# Reading an antibody interface on an ASCH domain

The surface covered by this antibody Fv had two parts. One was formed by the target's N-terminal loop and several strands, and lay mainly under the light chain. The other was largely helical, rich in charged side chains, and lay mainly under the heavy chain. The target was an ASCH domain-containing protein from Candidatus Yanofskybacteria. All structures and effects on binding described here were computed, and none was measured.

Target sequence: MANKTLILRFCSRDRKNFLEVKRGEKWVETRAAIERYAQIKKGDKLIFVCGRERLSKVVKRVAIHKSIQALFKKYKIKDVMPWVKTLTEVRNAYHSYSGYDAKIKKLGLIAWELK

Starting Fv: VH: QVQLTESGPGLVAPSQSLSITCTVSGFELDLYDIHWVRQPPGKGLEWLVVIEHDDKKGYNSALKSRLSISKDNSKSQVFLKMNSLQTDDTAMYYCARMPYSSYWGQGTTLTVSS VL: DIELTQSPATLSVTPGDSVSLSCRASQSVEDLLHWYQQKSHESPRLLIKYASELASGIPSRFSGSGSGTDFTLSINSVETEDFGMYFCQQSFLDTWTFGGGTKLEIK

Structure prediction before any mutation:
């Protein structure tokens, strides 16, 4: 079975999030399930890039959740967003991305377990 | 039906600017990345630029200073502009959804000639 | 930018022959290498994504292999509709590139 690679780039502003993945604190990575991200299956590799630093993680499980609420029926907030504590804060974080509410409603939220 | 259609000026004089529009149907621009690729007559493909679903952009490094890209999600249109045209910019220009489920327009020819 | 070098520039074959086309990257692109076919007066068509995954609707006589810097597109028993241009393309960096192409023509 051929495994695929996805490059996930973090700008310098997002370095804290990159380090949370590196330290294992954030072990569930999520995206609105646009076509690029929907390609990734169990066993595929994510390469997290921040500046010159790179970190590889193998996807242990993948699922698409219909909503933010559905996602957090399965995972604790800290597993996905270690810096936030409430669903209101989670929604605000996703709202910070252009059009993400609409994208999640149309496509769902893909979750990649990294451990 | 996913469809992409390029429209542009056809013929442009050297030193002027190119403006080409890609009109899409069958999908929403805020969910997909759109690329521009050109092909000079009898030659290979040259990737130019991408505008991603969230308006992030990537440019061919050799052409970056002359390229700009924008889109209007409500009109389902992507706009390519290239400044300071020369005769070697003569090519077929394609817009495309690539590489994951590849959809390409038929292309529009640009001729740069005095 | 990552340079992609395709070889040979031209392959002349008879229908029924099996062929291999080469693409070499100037630095590793992992498996983020894709193959396209372009027939005369047509837009490019995706054949292979991620070095080895057959795109939807593409006949099983096409296959891809390789990772890192060396990649191969194989056509088992070339058919008359397979003649045309073949391009590799990398999506590893945020500046994408195509190879120069290989022309597959009838002998």
């Amino acid at each position: 079975m051929a495994n695929k690679t996805l490059i996930l780039r973090f700008c310098s502003r997002d370095r804290k999030n990159f380090l949370e993945v590196k330290r294992g604190e954030k072990w569930v990575e999520t995206r609105a399930a646009i076509e690029r991200y929907a390609q990734i299956k169990k066993g595929d590799k994510l390469i997290f890039v921040c500046g010159r630093e790179r970190l590889s993680k193998v996807v242990k499980r993948v699922a698409i959740h219909k909503s933010i609420q559905a996602l957090f029926k399965k995972y604790k907030i800290k597993d996905v967003m270690p810096w936030v504590k409430t669903l209101t804060e989670v929604r605000n974080a996703y709202h910070s991305y252009s059009g993400y509410d609409a994208k999640i409603k149309k496509l769902g939220l893909i979750a990649w377990e990294l451990k | 039906q996913v469809q992409l259609t390029e429209s542009g000026p056809g013929l442009v004089a050297p030193s002027q600017s190119l403006s080409i529009t890609c009109t899409v149907s069958g999908f929403e621009l805020d969910l997909y990345d759109i690329h521009w690729v050109r092909q000079p007559p009898g030659k290979g493909l040259e990737w130019l630029v991408v505008i991603e679903h969230d308006d992030k952009k990537g440019y061919n490094s050799a052409l970056k200073s002359r390229l700009s890209i924008s889109k209007d999600n409500s009109k389902s249109q992507v706009f390519l502009k290239m400044n300071s045209l020369q005769t070697d910019d003569t090519a077929m220009y394609y817009c495309a959804r690539m590489p994951y489920s590849s959809y390409w327009g038929q292309g529009t020819t640009l001729t740069v000639s005095s | 930018d990552i340079e992609l070098t395709q070889s040979p520039a031209t392959l002349s074959v008879t229908p029924g022959d099996s062929v291999s086309l080469s693409c070499r990257a100037s630095q590793s692109v992992e498996d983020l290498l894709h193959w396209y076919q372009q027939k005369s007066h047509e837009s490019p068509r995706l054949l292979i994504k991620y070095a080895s995954e057959l795109a939807s609707g593409i006949p099983s006589r096409f296959s891809g292999s390789g990772s890192g810097t060396d990649f191969t597109l194989s056509i088992n028993s070339v058919e008359t509709e397979d003649f045309g241009m073949y391009f590799c393309q990398q999506s590893f960096l945020d500046t994408w590139t195509f190879g120069g192409g290989t022309k597959l023509e009838i002998k």

Residues are numbered sequentially along each chain, without an antibody numbering scheme. Each mutant was made from the incumbent, the best design so far, and compared with it.

## 1. Light-chain L93I

Light-chain L93I left predicted affinity about unchanged. In CDR-L3, Leu93 had only grazed target Arg9, whereas the branched isoleucine lay against target Ile7, Val49 and Arg54 on the strands. Elsewhere, heavy-chain Leu31 and His53 stopped packing against target Lys103, and light-chain Lys49 lost its hydrogen bond to target Gln39. Gains and losses may have cancelled, and the starting design remained the incumbent.

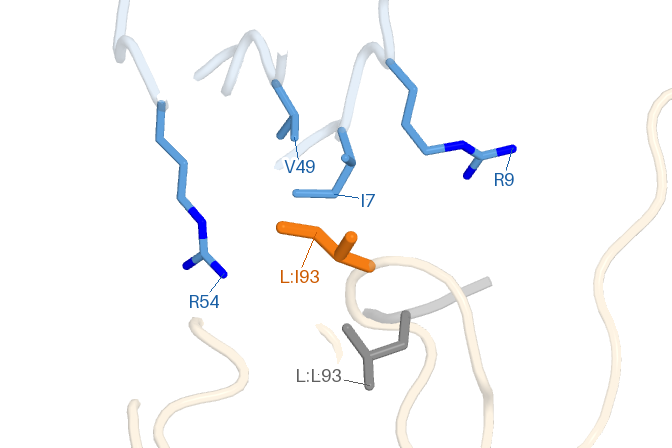
Light-chain L93I beside target Ile7, Arg9, Val49 and Arg54, with the old side chain in gray, the new one in orange and the target's residues in blue. Each close-up shows one of several predicted models, with close polar atoms joined by dashes; the text follows the consensus of the predictions, so the two can differ.

## 2. Heavy-chain L31V/light-chain L32I

The mutant carrying heavy-chain L31V/light-chain L32I ranked worse and was dropped. Leu31 in CDR-H1 had spanned target Lys103, Lys106 and Leu107, but the shorter valine reached only Leu107. Isoleucine in CDR-L1 preserved the contacts with target Thr5 and Ile7. Heavy-chain Asp30 gained a salt bridge to target Lys106, while heavy-chain Asp33 lost its bridge to target Arg36 and light-chain packing thinned. Reduced reach was a plausible cause, although neither replacement was tested alone.

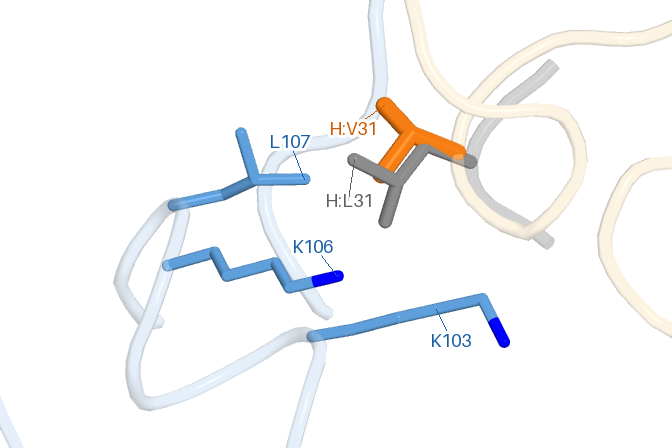
Heavy-chain L31V with target Lys103, Lys106 and Leu107.

## 3. Heavy-chain Y32L/light-chain E53P

With heavy-chain Y32L/light-chain E53P, computed binding went down sharply, and the pair was discarded. Tyr32 in CDR-H1 had rested against target Glu35, and Glu53 in CDR-L2 had formed a salt bridge with target Lys4. Leucine lacks the aromatic ring, and proline both removes the charge and restricts the backbone. No reliable complex was predicted, so the new contacts could not be read.

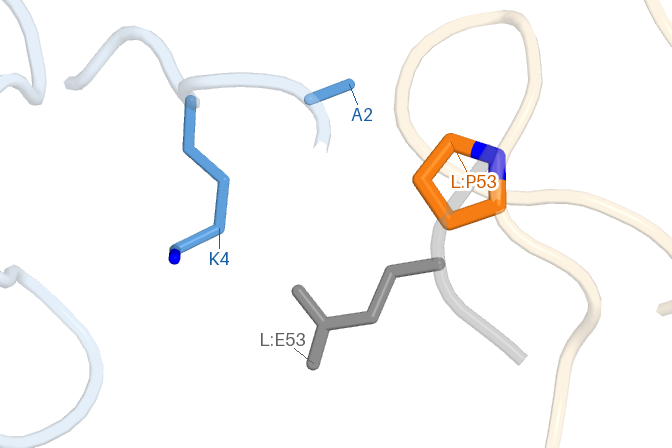
Light-chain E53P with target Ala2 and Lys4.

## 4. Light-chain D31R

On its own, light-chain D31R lowered predicted affinity, so the incumbent stayed. Asp31 in CDR-L1 had nestled against target Lys4 and Thr5, hydrogen bonding to both the side chain and backbone of Thr5. Arginine kept none of this and bonded to the backbone of target Asn3 instead. Light-chain Tyr50 also lost its packing against target Gln39. A long, positive side chain probably fitted poorly in this close site beside a lysine.

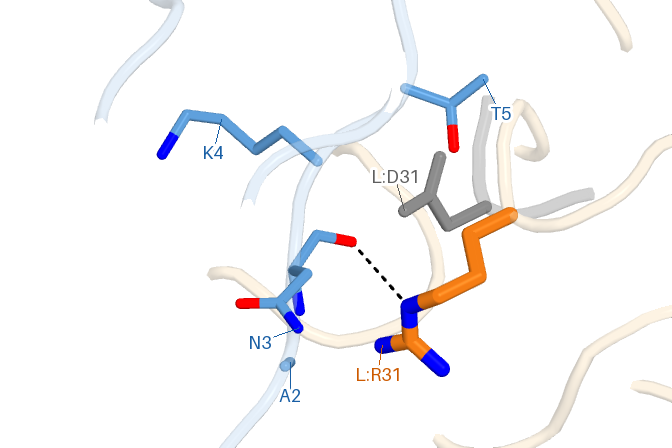
Light-chain D31R with target Ala2, Asn3, Lys4 and Thr5.

## 5. Heavy-chain H53Y/light-chain D31Y

Heavy-chain H53Y/light-chain D31Y ranked far lower and was not kept. His53 in CDR-H2 had touched target Ile34 and hydrogen bonded to target Lys103, while light-chain Asp31 had held target Thr5. The mutant could not be placed on the target with confidence. A bulky ring might have crowded the Thr5 site, but this pair could not show which tyrosine was responsible.

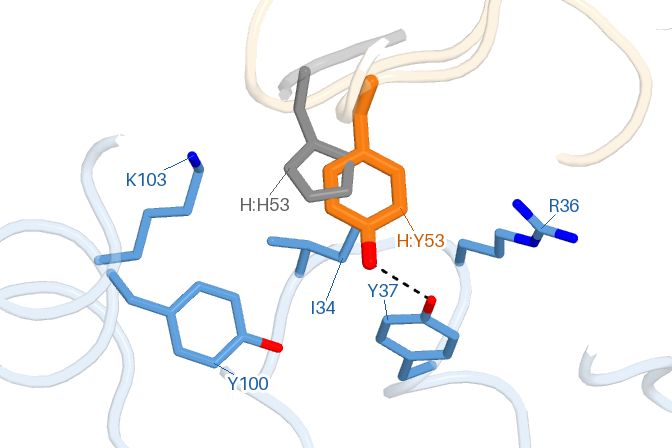
Heavy-chain H53Y with target Ile34, Arg36, Tyr37, Tyr100 and Lys103.

## 6. Heavy-chain D54Q/S101K

Predicted affinity was much lower for heavy-chain D54Q/S101K, which was set aside. In CDR-H2, Asp54 had scarcely met target Lys103, whereas glutamine hydrogen bonded to the backbone of target Ser98 and leaned on target Tyr100. In CDR-H3, Ser101 had bonded to target Glu35 through both its backbone and its side chain, but lysine made only marginal contact. Packing against target Thr5, Lys103 and Leu107 also diminished. Opposite charges alone evidently did not secure a salt bridge, perhaps because lysine was too long for the position.

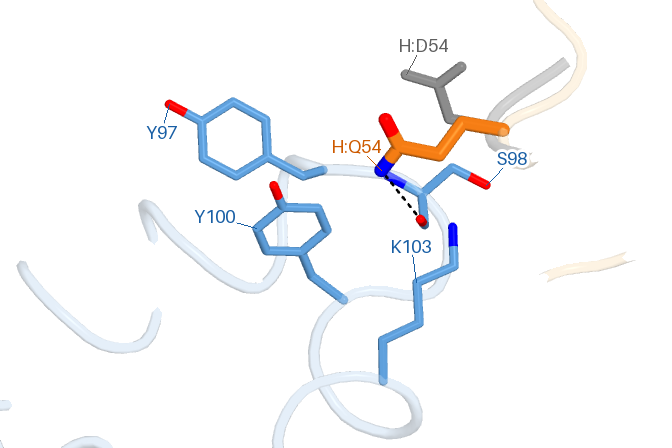
Heavy-chain D54Q with target Tyr97, Ser98, Tyr100 and Lys103.

## 7. Heavy-chain L31F/S101N/light-chain F92M

The triple mutant heavy-chain L31F/S101N/light-chain F92M was inferior by the score and went no further. Phenylalanine at heavy-chain 31 covered the same target residues as leucine. Heavy-chain Asn101 still hydrogen bonded to target Glu35, but the backbone bond was gone. In CDR-L3, Met92 retained the backbone bond to target Arg9 while giving up the aromatic ring's packing against target Ile7 and Arg54. The salt bridge from heavy-chain Glu28 to target Lys106 also disappeared. Several modest losses may have added up.

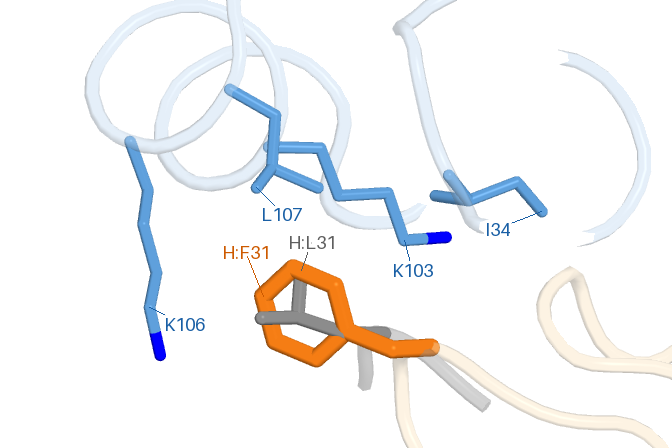
Heavy-chain L31F with target Ile34, Lys103, Lys106 and Leu107.

## 8. Light-chain E30P/D31N/L32F

Computed binding fell steeply with light-chain E30P/D31N/L32F, leaving the incumbent in place. These neighbours in CDR-L1 had all contacted target Thr5. Glu30 had also touched target Ile47 and paired with target Lys45, and Leu32 had covered target Ile7. The prediction gave no trustworthy arrangement for the mutant. Charge, backbone freedom and bulk had changed together, so no single replacement could be blamed.

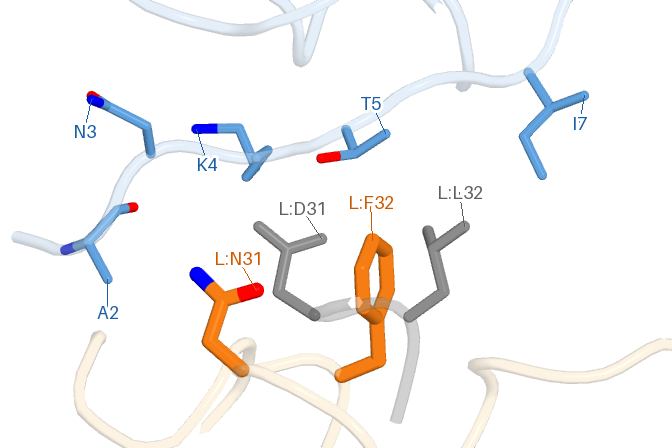
Light-chain D31N/L32F with target Ala2, Asn3, Lys4, Thr5 and Ile7.

## 9. Heavy-chain E28Y/light-chain D31T

Heavy-chain E28Y/light-chain D31T ranked about level with the incumbent and did not displace it. Tyr28 in CDR-H1 found no lasting partner, forfeiting the glutamate's salt bridge to target Lys106. Light-chain Thr31 lost the aspartate's packing but kept the hydrogen bonds to target Thr5 and added one to the backbone of target Asn3. Unless the effects offset each other, the Lys106 bridge was dispensable and a small polar residue could serve at light-chain 31 without a charge.

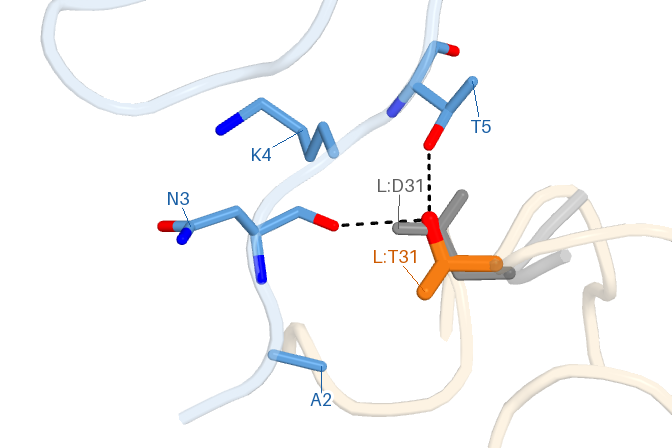
Light-chain D31T with target Ala2, Asn3, Lys4 and Thr5.

## 10. Heavy-chain H53R/D54T/light-chain S52V

Heavy-chain H53R/D54T/light-chain S52V was far inferior by the score and was rejected. Of the original residues, only heavy-chain His53 had made substantial contact, with target Ile34 and Lys103. Heavy-chain Asp54 had merely brushed that lysine, as Ser52 in CDR-L2 had brushed target Ala2. Adding a positive charge and removing a negative one near Lys103 could have been repulsive, but without a dependable predicted complex this remained conjecture.

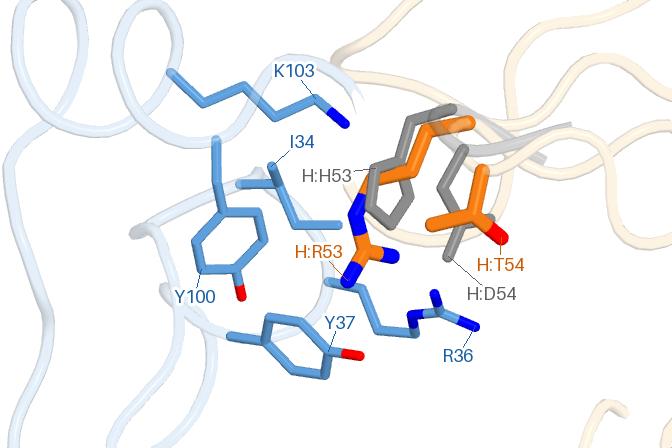
Heavy-chain H53R/D54T, laid onto the earlier design's pose, with target Ile34, Arg36, Tyr37, Tyr100 and Lys103.

## 11. Heavy-chain K56Y

Heavy-chain K56Y raised predicted affinity and became the incumbent. Lys56 in CDR-H2 had made no consistent contact, whereas tyrosine lay against target Arg9. Heavy-chain Glu52 gained a salt bridge to the same arginine, although heavy-chain His53 stopped packing against target Lys103. An aromatic ring offers arginine a flat surface, and removing the lysine may also have eased repulsion. As a lone replacement, K56Y could take the credit.

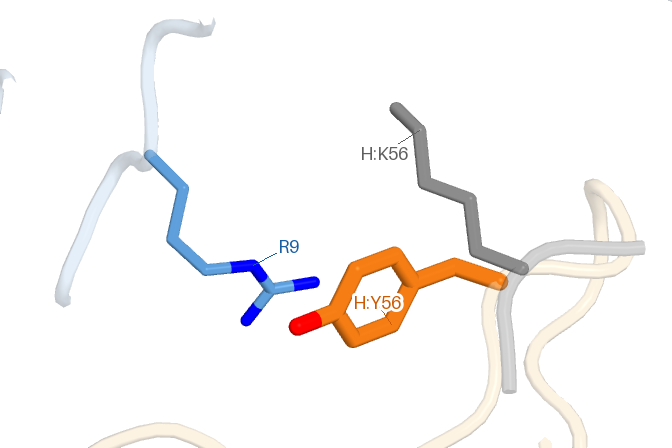
Heavy-chain K56Y with target Arg9.

## 12. Heavy-chain L31A/E52D/Y56V

The mutant with heavy-chain L31A/E52D/Y56V ranked much worse, so Tyr56 was retained along with the rest of the incumbent. Ala31 exchanged packing against target Lys103 for contact with target Leu107 and a backbone hydrogen bond to target Glu35. In CDR-H2, the shorter Asp52 kept the salt bridge to target Arg36 but lost the one to target Arg9, and Val56 no longer reached Arg9 either. New bridges from heavy-chain Asp30 and Asp54 to target Lys106 and Lys103 did not compensate. Releasing Arg9 was a likely contributor, though light-chain packing against target Thr5 and Ile7 also thinned.

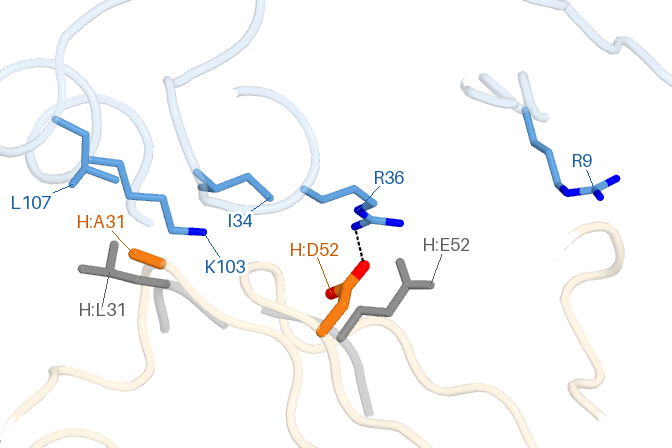
Heavy-chain L31A/E52D with target Arg9, Ile34, Arg36, Lys103 and Leu107.

## 13. Light-chain Y50R

Computed binding held about steady with light-chain Y50R, which was not adopted. Arginine in CDR-L2 lay along target Lys4, as tyrosine had. Light-chain Glu53 lost its salt bridge to that lysine, and heavy-chain Tyr100 lost contact with target Glu35 and Gln39, while new packing appeared at target Val49 and Lys103. The position seemed able to cover Lys4 with either a ring or a long side chain.

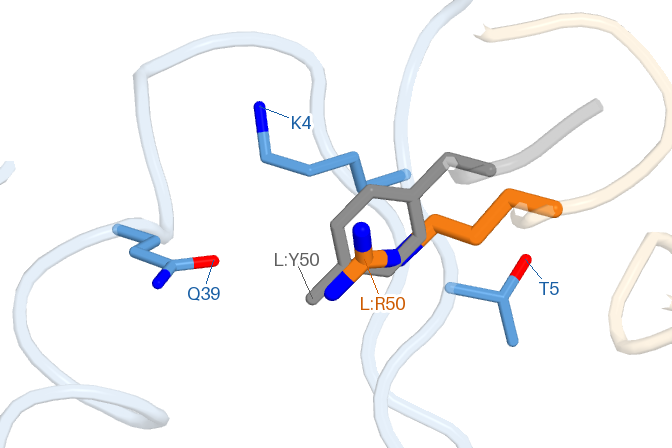
Light-chain Y50R with target Lys4, Thr5 and Gln39.

## 14. Light-chain D31W/K49H/E53Q

Light-chain D31W/K49H/E53Q gave a far lower predicted affinity and was abandoned. Asp31 had bonded to target Thr5, the framework residue Lys49 had only skimmed target Gln39, and Glu53 had paired with target Lys4. No credible complex emerged. The result was consistent with poor tolerance of bulk at light-chain 31, but the replacements could not be separated.

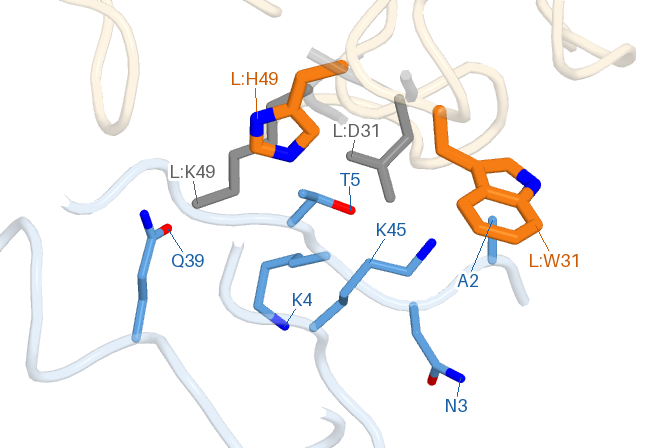
Light-chain D31W/K49H with target Ala2, Asn3, Lys4, Thr5, Gln39 and Lys45.

## 15. Light-chain D31N/L93I

Light-chain D31N/L93I ranked higher, and both replacements were carried forward. Asn31 kept a hydrogen bond to target Thr5, though not the aspartate's packing or its bond to the target backbone. Ile93 extended the leucine's contact with target Ile7 to include Val49 and Arg54. Light-chain Tyr50 gained a hydrogen bond to target Gln39, while light-chain Glu30 stopped packing against Thr5.

Broader coverage of the strands may have helped, but L93I had been neutral in the starting design, so the gain could not be assigned to it alone. The result also showed that D31N, present in mutant 8, was tolerable in another setting.

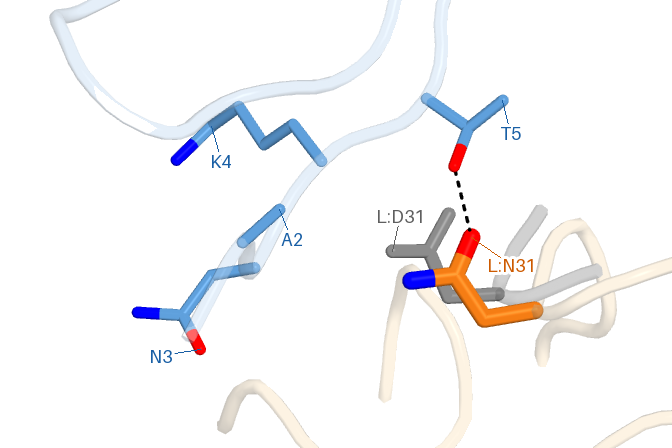
Light-chain D31N with target Ala2, Asn3, Lys4 and Thr5.

## 16. Heavy-chain H53Y/Y100E/light-chain Y50W

Computed binding went up with heavy-chain H53Y/Y100E/light-chain Y50W, making this mutant the incumbent. Heavy-chain Tyr53 kept the histidine's contact with target Ile34 and also reached target Tyr37, adding packing and a hydrogen bond. In CDR-H3, Glu100 touched only target Arg36, whereas tyrosine had also covered Glu35 and Gln39. Its charge suited an arginine, although no salt bridge was seen. Light-chain Trp50 still lay against target Lys4 and Thr5, trading a hydrogen bond to target Gln39 for one to the Thr5 backbone.

Heavy-chain Tyr32 gained a hydrogen bond to target Glu35 as heavy-chain Ser101 lost one, and heavy-chain Glu28 lost its bridge to target Lys106. The larger rings plausibly helped, but none of the replacements was isolated. Since H53Y was accommodated here, light-chain D31Y became the likelier culprit in mutant 5.

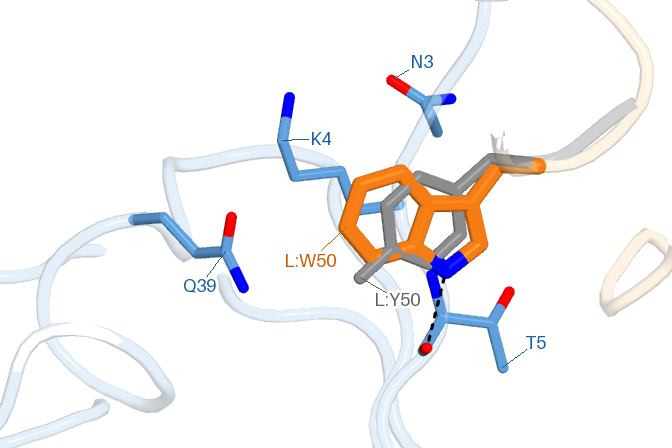
Light-chain Y50W with target Asn3, Lys4, Thr5 and Gln39.

## The resulting design

Mutant 16 was the best overall. It carried heavy-chain H53Y/K56Y/Y100E and light-chain D31N/Y50W/L93I, ranked far better than the start, and had a confidently predicted interface.

Final Fv: VH: QVQLTESGPGLVAPSQSLSITCTVSGFELDLYDIHWVRQPPGKGLEWLVVIEYDDYKGYNSALKSRLSISKDNSKSQVFLKMNSLQTDDTAMYYCARMPESSYWGQGTTLTVSS VL: DIELTQSPATLSVTPGDSVSLSCRASQSVENLLHWYQQKSHESPRLLIKWASELASGIPSRFSGSGSGTDFTLSINSVETEDFGMYFCQQSFIDTWTFGGGTKLEIK

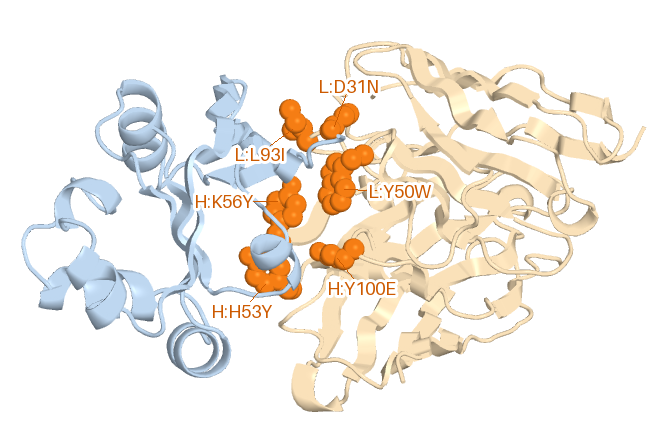
The whole final complex, with the target in pale blue, the binder in pale orange and the side chains that differ from the start as orange spheres.

## What the predictions favored

On the heavy chain, the predictions favored acids and aromatic rings facing the target's arginines. Tyr56 and Glu52 engaged target Arg9, with Tyr56 the only gain traced to a single replacement, while Asp33 and Glu100 met target Arg36. Tyrosines at 32 and 53 combined packing with hydrogen bonds to target Glu35 and Tyr37, and Asp30 and Leu31 covered target Lys103.

On the light chain, they favored a small polar residue at 31 that could bond to target Thr5, with a large side chain at 50 lying along target Lys4. Aliphatic Leu32 and Ile93 covered the strands around target Ile7 and Val49, flanked by Glu30 and Glu53 pairing with target Lys45 and Lys4.

The clearest thing to avoid was a long or bulky residue at light-chain 31. Mutants that shortened heavy-chain 31, 52 or 56, replaced heavy-chain Ser101, or removed the flanking light-chain glutamates also ranked lower. Those changes always came with others, so they were weaker warnings.